Changing an antibody Fv against a Cytophagales globin

The target is a globin domain-containing protein from Cytophagales: MTFHQIQLIKGSYQLVAALPAEAVGQLFYDRLFTTAPEVRPLFSRTSVPEQSRKLLATLTYVITRLDQLDSVVADVEALARRHVRYGVQEHHYDAVGQALLWTLEQGLGKAWTPEVQAAWQACYTLLSGAMLDATQRPEHLPSHTPH

We start from this Fv, numbered sequentially along VH and VL: VH: QVQLPESGPRLVKPSETLSLTCSVSGESISEGNRSWTWIRQHPGKGLEWIGNIFNGVITNYSPSLKTRLTISIDTSKNQFYLRLNSATAADTAVYYCARERARISSDYNLDFYTDVWGQGTTVTVSS VL: DIVMTQSPLSLPVTPGEPASISCRSSQSLLNPLRPNQLDWYLQKPGQSPQLLIYLASNRASGVPDRFSGSGSGTYFTLKISRVEAEDVGVYYCMQGHRAPFTFGQGTKVEIK

This is the structural model for those sequences.
Amino acid sequence: MTFHQIQLIKGSYQLVAALPAEAVGQLFYDRLFTTAPEVRPLFSRTSVPEQSRKLLATLTYVITRLDQLDSVVADVEALARRHVRYGVQEHHYDAVGQALLWTLEQGLGKAWTPEVQAAWQACYTLLSGAMLDATQRPEHLPSHTPH
Amino acid sequence: QVQLPESGPRLVKPSETLSLTCSVSGESISEGNRSWTWIRQHPGKGLEWIGNIFNGVITNYSPSLKTRLTISIDTSKNQFYLRLNSATAADTAVYYCARERARISSDYNLDFYTDVWGQGTTVTVSS
Amino acid sequence: DIVMTQSPLSLPVTPGEPASISCRSSQSLLNPLRPNQLDWYLQKPGQSPQLLIYLASNRASGVPDRFSGSGSGTYFTLKISRVEAEDVGVYYCMQGHRAPFTFGQGTKVEIK
Repeated sequence: MTFHQIQLIKGSYQLVAALPAEAVGQLFYDRLFTTAPEVRPLFSRTSVPEQSRKLLATLTYVITRLDQLDSVVADVEALARRHVRYGVQEHHYDAVGQALLWTLEQGLGKAWTPEVQAAWQACYTLLSGAMLDATQRPEHLPSHTPH
Repeated sequence: QVQLPESGPRLVKPSETLSLTCSVSGESISEGNRSWTWIRQHPGKGLEWIGNIFNGVITNYSPSLKTRLTISIDTSKNQFYLRLNSATAADTAVYYCARERARISSDYNLDFYTDVWGQGTTVTVSS
Repeated sequence: DIVMTQSPLSLPVTPGEPASISCRSSQSLLNPLRPNQLDWYLQKPGQSPQLLIYLASNRASGVPDRFSGSGSGTYFTLKISRVEAEDVGVYYCMQGHRAPFTFGQGTKVEIK
């Protein structure tokens, strides 16, 4: 991600963070479960209002640390390893990403530009890739030294 | 008491760059949840949105002008700018700078509306 | 592009009479998270535009109660319950739903 893309994400997230977290989250989960109903079991343990608050809190945590990209990736990988039991697959992350970007488009309105969209896509691709890598690499396996 | 005086050359030759400055007084241009906007009005015609810059970083340009248009901000001078390259006679207009501000309502509203306009500056593109 | 069509384009009035201006959009202005992004402006003779109504129905600060806005989706109306001499000028609607953001052609209100 470029420095400009990080600034676009921070500027646009400031606008989203001003919206009621429960409204944004409800729109996100409604979209997600309508377009990809197979992901619902991954989220069935908590209420939508609680999930929405956690989503916004997690987004805020990540967005405020984009300047320290290595730290953000490491934190995201640690979180993914704690959730390794969920059996998350690439198409689950794709579904979540599409719902998230659609929700951001609705919330940002006038501020949703092709550059903002590209920045959020790049961010989500980076983070979801890190999470997939973490869930597919057991942390106890040593680095392999070739022959 | 926010005021937005426009300034710049009144006469621009064809093919040259039309450059305007909007000086913001009464608030910091760094204030969050603001959009700083350029709008123009051709002689005897209505209003045309040109482009804006949200929160100092997110630019949005009219597609008909996008290839020639740059909107930028200088927070240290509390100013924002319009640059329109390769000017033609069709760019002759009164140019307004304006502020859009965001509001949070009780329900689901992050909305921008233009509540402060500059006085306008006339730019003529002619040889 | 969303085309905004105002009617009438010219509106001669007598002070004290009501006036009504319509604005139609070529596409719906509805959004799940935001109200209709439609604003009304007045440009008095020799002046820059001023905001009258935002988000279809909200009066801007300092705008008299005789101005009201209504509508949703594709059809919007600005009403002046009793026109005063100071209300002359050109009225514009503007959509902020999708770029490029566009104005109606304007409605010139003038004293008969």

All structures and effects here come from a prediction model, not from measurement, and real binding may differ.

We begin by changing VL asparagine 31, which hydrogen-bonds to the backbone of target Gln106, to lysine. After this change, the binder is predicted to gain affinity, and it becomes the running best. The lysine only grazes target Glu105, but VH Leu110 gains a backbone hydrogen bond to target Gly107, and packing rearranges around target Leu15, Leu19 and Lys110. The benefit may therefore be indirect.

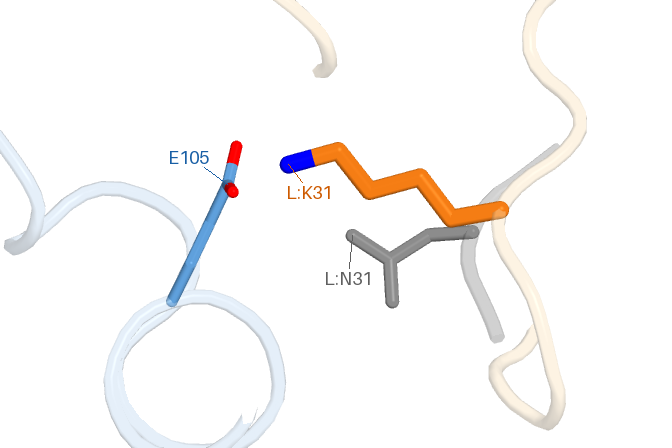
VL asparagine 31 to lysine near target Glu105, with the old binder laid onto the new pose, the old side chain gray, the new orange and the target blue. In every panel, a dashed line is a polar contact in that particular model; the description keeps to bonds found in a majority of the models.

Next we change VH asparagine 109, which brushes target Leu19, Gln106 and Gly107, to leucine. The predicted interface is about as good as that of the running best, so the change is not kept. Leucine settles against target Gln106, apparently adding little.

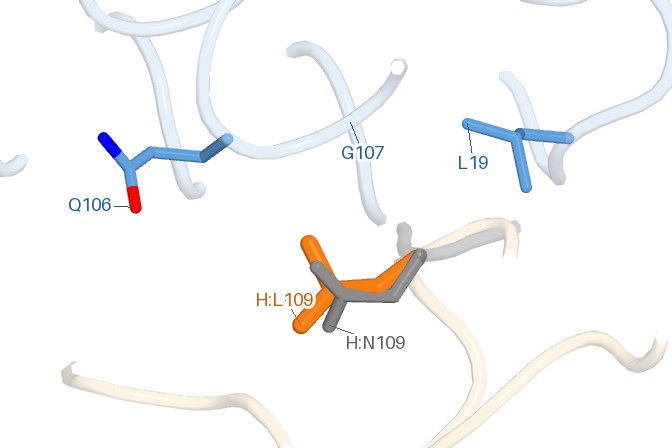
VH asparagine 109 to leucine, with target Leu19, Gln106 and Gly107.

Now take VH phenylalanine 112 to proline, where the backbone hydrogen-bonds to target Lys110. Per the model, binding moves sharply downward, and we keep phenylalanine. No reliable pose emerges. Proline lacks an amide hydrogen and restricts the backbone, so it may disrupt that bond or the loop's shape.

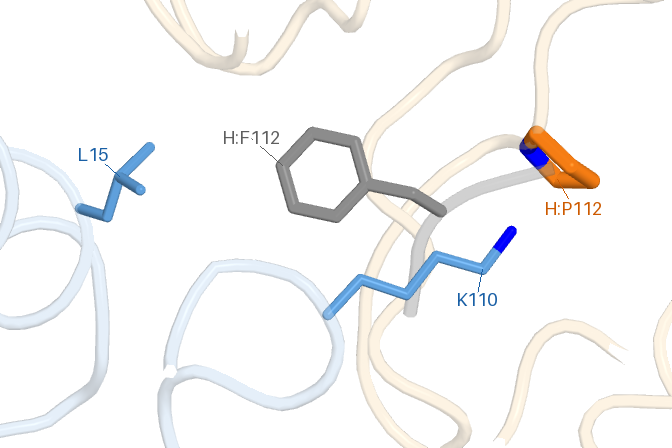
VH phenylalanine 112 to proline, laid onto the earlier pose, with target Leu15 and Lys110.

This mutant combines VH phenylalanine 54 to leucine, valine 57 to phenylalanine and tyrosine 108 to isoleucine. On the target, the first rests on Lys110 and Ala111, the second on Gln7, and the third on Ala23, Val24 and Leu27. The binder bearing these changes is expected to engage far less tightly, and is dropped. The model cannot place it with confidence, and we cannot single out a cause.

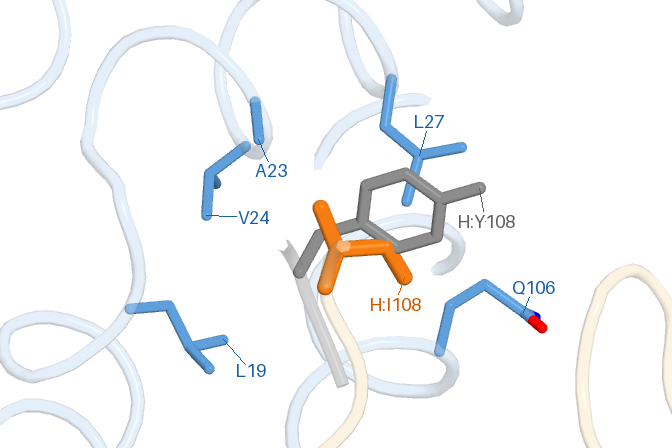
VH tyrosine 108 to isoleucine, with target Ala23, Val24 and Leu27.

We turn to VH threonine 59 to leucine, at a position just touching target Thr113. Predicted affinity is lower, so threonine stays. Leucine only skims target Thr113 and Glu115. Other contacts form, but the backbone bond from VH Leu110 to target Gly107 disappears, which may contribute.

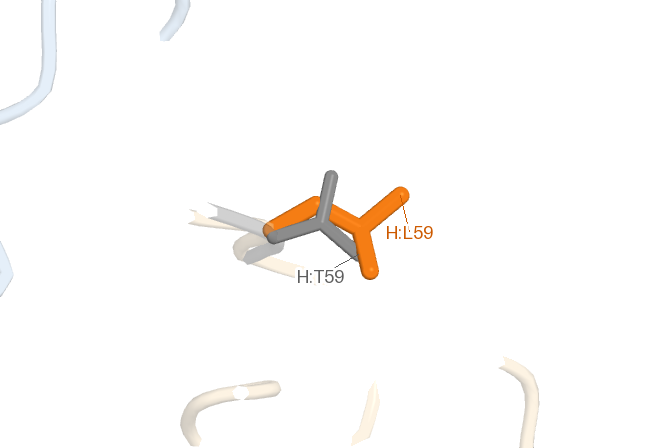
A close view of VH threonine 59 to leucine.

Consider VH aspartate 107 to leucine with tyrosine 108 to tryptophan. Both old residues lie against target Ala23, and the tyrosine also meets target Val24 and Leu27. The model flags a possible affinity loss, and neither change is kept. Leucine makes only glancing contact, while tryptophan holds target Ala23 and Leu27 but loses Val24. Perhaps the larger ring fits this helix poorly.

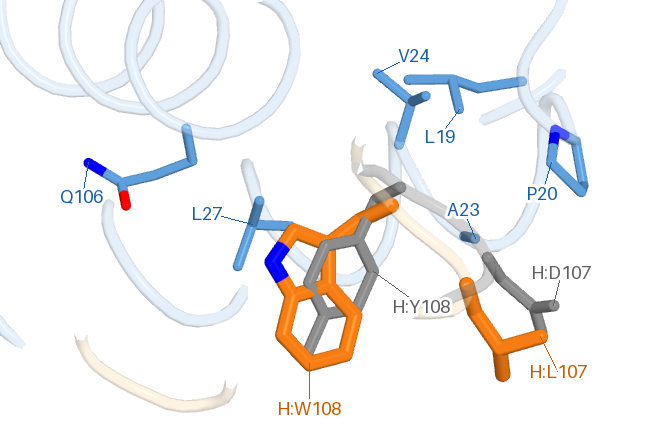
VH aspartate 107 to leucine and tyrosine 108 to tryptophan, with target Pro20, Ala23, Val24 and Leu27.

Now we pair VH asparagine 33 to phenylalanine with aspartate 107 to asparagine. The old residues graze target Leu15 and rest on target Ala23, respectively. After these changes, we expect parity in affinity, and the running best stands. Phenylalanine reaches target Ala18, while VH Asn107 has no lasting contact. The effects may cancel, or both may be small.

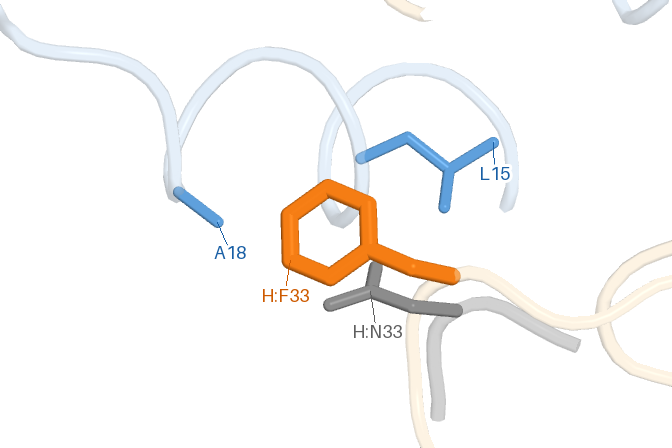
VH asparagine 33 to phenylalanine, with target Leu15 and Ala18.

We change VL arginine 34, which hydrogen-bonds to the backbone of target Gln106, to phenylalanine. The modelled interface is likely on a par with the running best, so arginine stays. The ring trades that bond for packing on the same residue. The bond to target Gly107 is lost again, perhaps offset by new contacts with target Gln14 and Leu15.

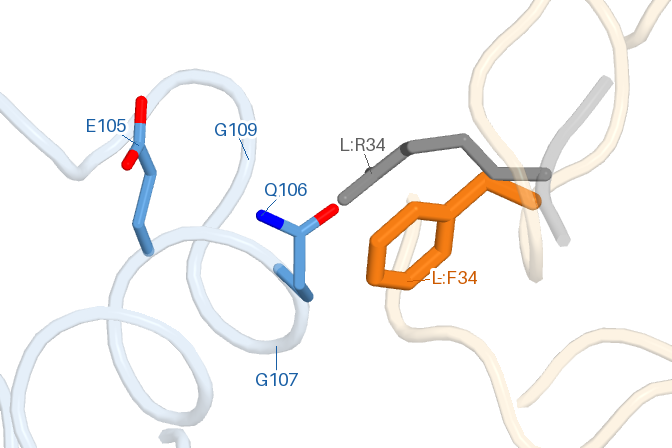
VL arginine 34 to phenylalanine, with target Glu105, Gln106, Gly107 and Gly109.

Here we change VH aspartate 107 to threonine and tyrosine 108 to glycine, where the old pair covers target Ala23, Val24 and Leu27. Per the model, binding moves upward, giving a new running best. Both new residues touch that patch only lightly, and VH Phe112 swaps its backbone bond to target Lys110 for packing. The contacts do not explain the gain, though glycine may let the loop settle more comfortably.

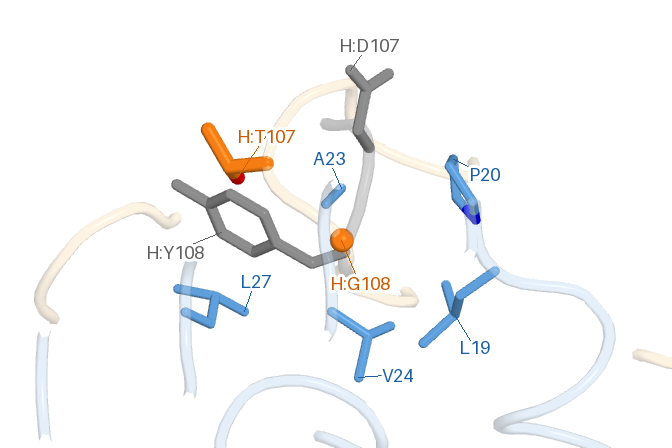
VH aspartate 107 to threonine and tyrosine 108 to glycine, with target Leu19, Ala23, Val24 and Leu27.

The next mutant carries VH glycine 32 to isoleucine, asparagine 33 to leucine and asparagine 109 to leucine. The glycine has no stable contact, VH Asn33 brushes target Leu15 and Ala18, and VH Asn109 brushes target Leu19, Gln106 and Gly107. This binder is predicted to engage more tightly, and all three changes carry forward. Isoleucine skims target Gln14, Leu15 and Ala18, while the leucines sit against target Ala18 and Gln106, respectively. Added nonpolar contact plausibly helps. VH Leu109 alone was neutral earlier, which points to the other two changes or to the combination.

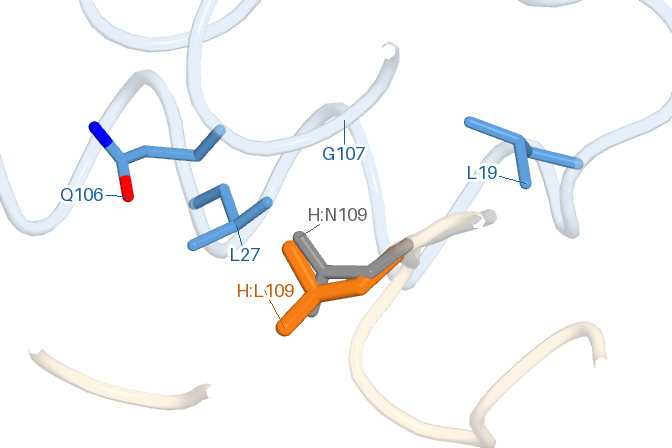
VH asparagine 109 to leucine, with target Leu19, Leu27, Gln106 and Gly107.

Now comes VH phenylalanine 54 to glutamate with leucine 110 to glutamine. The ring lies on target Lys110 and Ala111. The leucine nestles among target Leu15, Leu19 and Leu108, its backbone bonded to target Gly107. Computed affinity is far lower, and we discard the mutant. There is no dependable pose, but polar side chains probably serve these packing sites badly, even with a lysine near the glutamate.

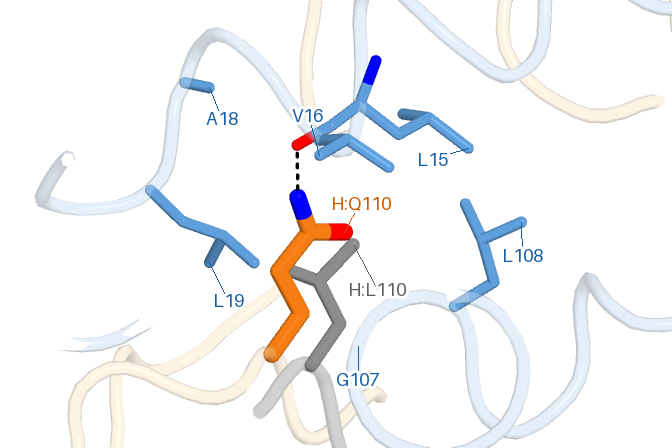
VH leucine 110 to glutamine, with target Leu15, Leu19, Gly107 and Leu108.

We then try VH serine 106 to leucine with leucine 110 to histidine. The serine grazes target Ala23, and the old leucine occupies the same leucine cluster. The prediction flags a possible loss of affinity, so the running best stands. VH Leu106 finds no steady partner. Histidine hydrogen-bonds to the backbone of target Leu15 and contacts target Leu15 and Leu19, but loses target Leu108 and Gly107. The new bond seemingly cannot repay the lost fit.

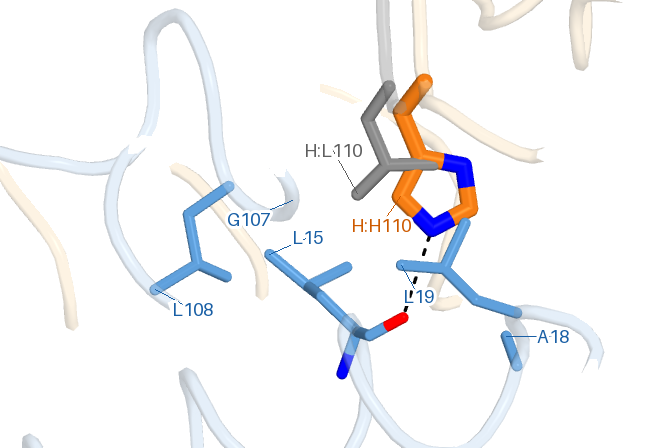
VH leucine 110 to histidine, with target Leu15, Leu19, Gly107 and Leu108.

This mutant joins VH glutamate 100 to glycine, VH leucine 110 to tyrosine and VL leucine 33 to aspartate. The first forms a salt bridge with target Lys110, the second fills the leucine cluster, and the third brushes target Leu27 and Trp102. After these changes, we expect a large loss in affinity, and keep none. Glycine and aspartate make no lasting contact. Tyrosine bonds to the backbone of target Leu15 but packs only against target Leu19. Losing the salt bridge and nonpolar packing together probably compounds the damage.

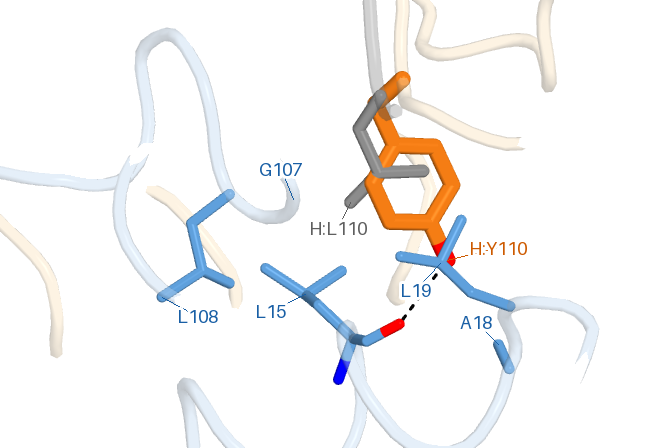
VH leucine 110 to tyrosine, with target Leu15, Leu19, Gly107 and Leu108.

Next is VH phenylalanine 54 to tyrosine with serine 105 to tryptophan. The ring rests on target Lys110 and Ala111, and the serine just reaches target Pro20. The modelled interface is likely better, and this becomes the running best. Both new residues keep the old contacts, while VH Ile104 gains packing on target Ala18 and VH Phe112 loses its packing on target Lys110. These contacts do not tell us which change helps, or why.

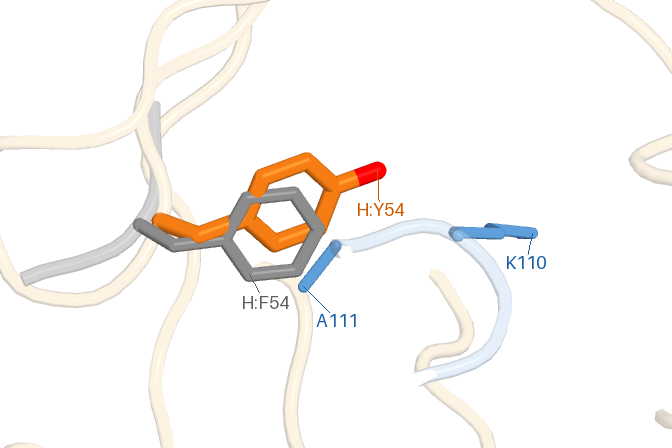
VH phenylalanine 54 to tyrosine, with target Lys110 and Ala111.

Take VH asparagine 55 to threonine with isoleucine 58 to glycine. The asparagine hydrogen-bonds to target Gln14 and the backbone of target Gly11, and the isoleucine lies against target Leu8, Ser12 and Val116. Per the model, binding moves downward, and we keep neither. Threonine loses both bonds, and glycine scarcely reaches target Leu8. New contacts nearby apparently fail to compensate.

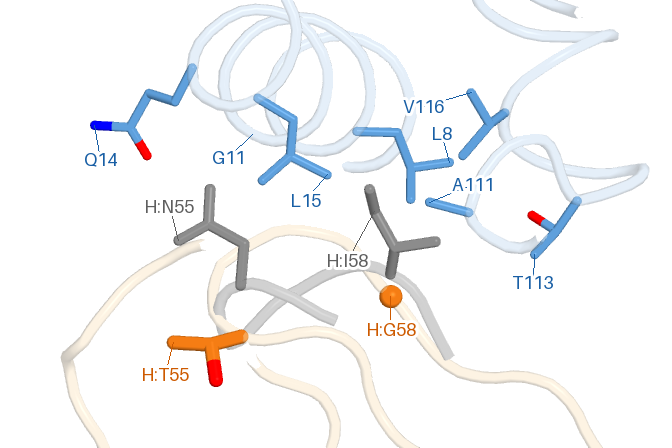
VH asparagine 55 to threonine and isoleucine 58 to glycine, with target Leu8, Gly11, Gln14 and Val116.

Now we combine VH isoleucine 32 to glutamine, VH glycine 108 to histidine and VL leucine 33 to tyrosine. At this point the isoleucine rests on target Gln14, the glycine skims the patch around target Ala23, and the leucine meets target Trp102. This binder is expected to engage much less tightly, and is set aside. Glutamine only grazes target Gln14, histidine presses on target Ala23, and tyrosine retains target Trp102. VH Ile104 and VH Leu110 lose packing on target Ala18 and Leu108, respectively, so the histidine may displace their loop, though its effect is not isolated.

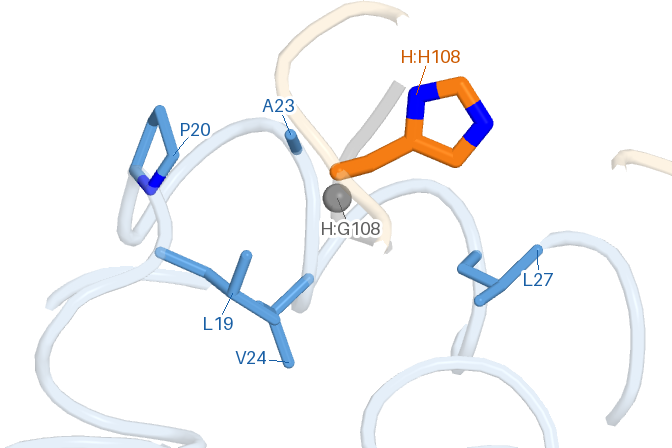
VH glycine 108 to histidine, with target Leu19, Pro20, Ala23, Val24 and Leu27.

The best design overall carries VL Lys31 and VH Ile32, Leu33, Tyr54, Trp105, Thr107, Gly108 and Leu109. It has a confidently modelled interface and is predicted to bind far better than the start: VH: QVQLPESGPRLVKPSETLSLTCSVSGESISEILRSWTWIRQHPGKGLEWIGNIYNGVITNYSPSLKTRLTISIDTSKNQFYLRLNSATAADTAVYYCARERARIWSTGLLDFYTDVWGQGTTVTVSS VL: DIVMTQSPLSLPVTPGEPASISCRSSQSLLKPLRPNQLDWYLQKPGQSPQLLIYLASNRASGVPDRFSGSGSGTYFTLKISRVEAEDVGVYYCMQGHRAPFTFGQGTKVEIK

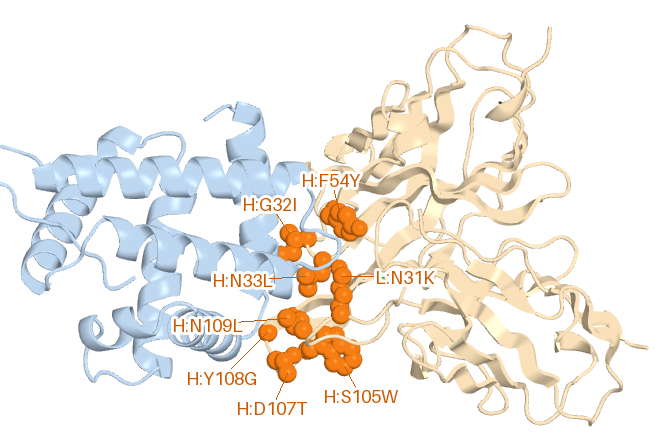
The whole final complex, with the target pale blue, the binder pale orange and side chains that differ from the start as orange spheres.

So what does this target want? The predictions favor leucine at VH 110, fitted among target Leu15, Leu19 and Leu108 and backbone-bonded to target Gly107. Around target Lys110, they favor an aromatic ring at VH 54, a salt bridge from VH Glu100 and a backbone bond from VH Phe112. Along the target's helix from Gln7 to Ala18, they favor hydrogen bonds from VH Asn55 and nonpolar side chains at VH 32, 33 and 58. They also prefer lysine to asparagine at VL 31, and glycine at VH 108 beside VH Thr107.

They disfavor proline at VH 112, polar or aromatic replacements at VH 110, renewed bulk at VH 108, and losing the ring at VH 54 or the side chains at VH 58 and 100. Most of these lessons come from combined changes, so they are firmer for each patch than for any single residue.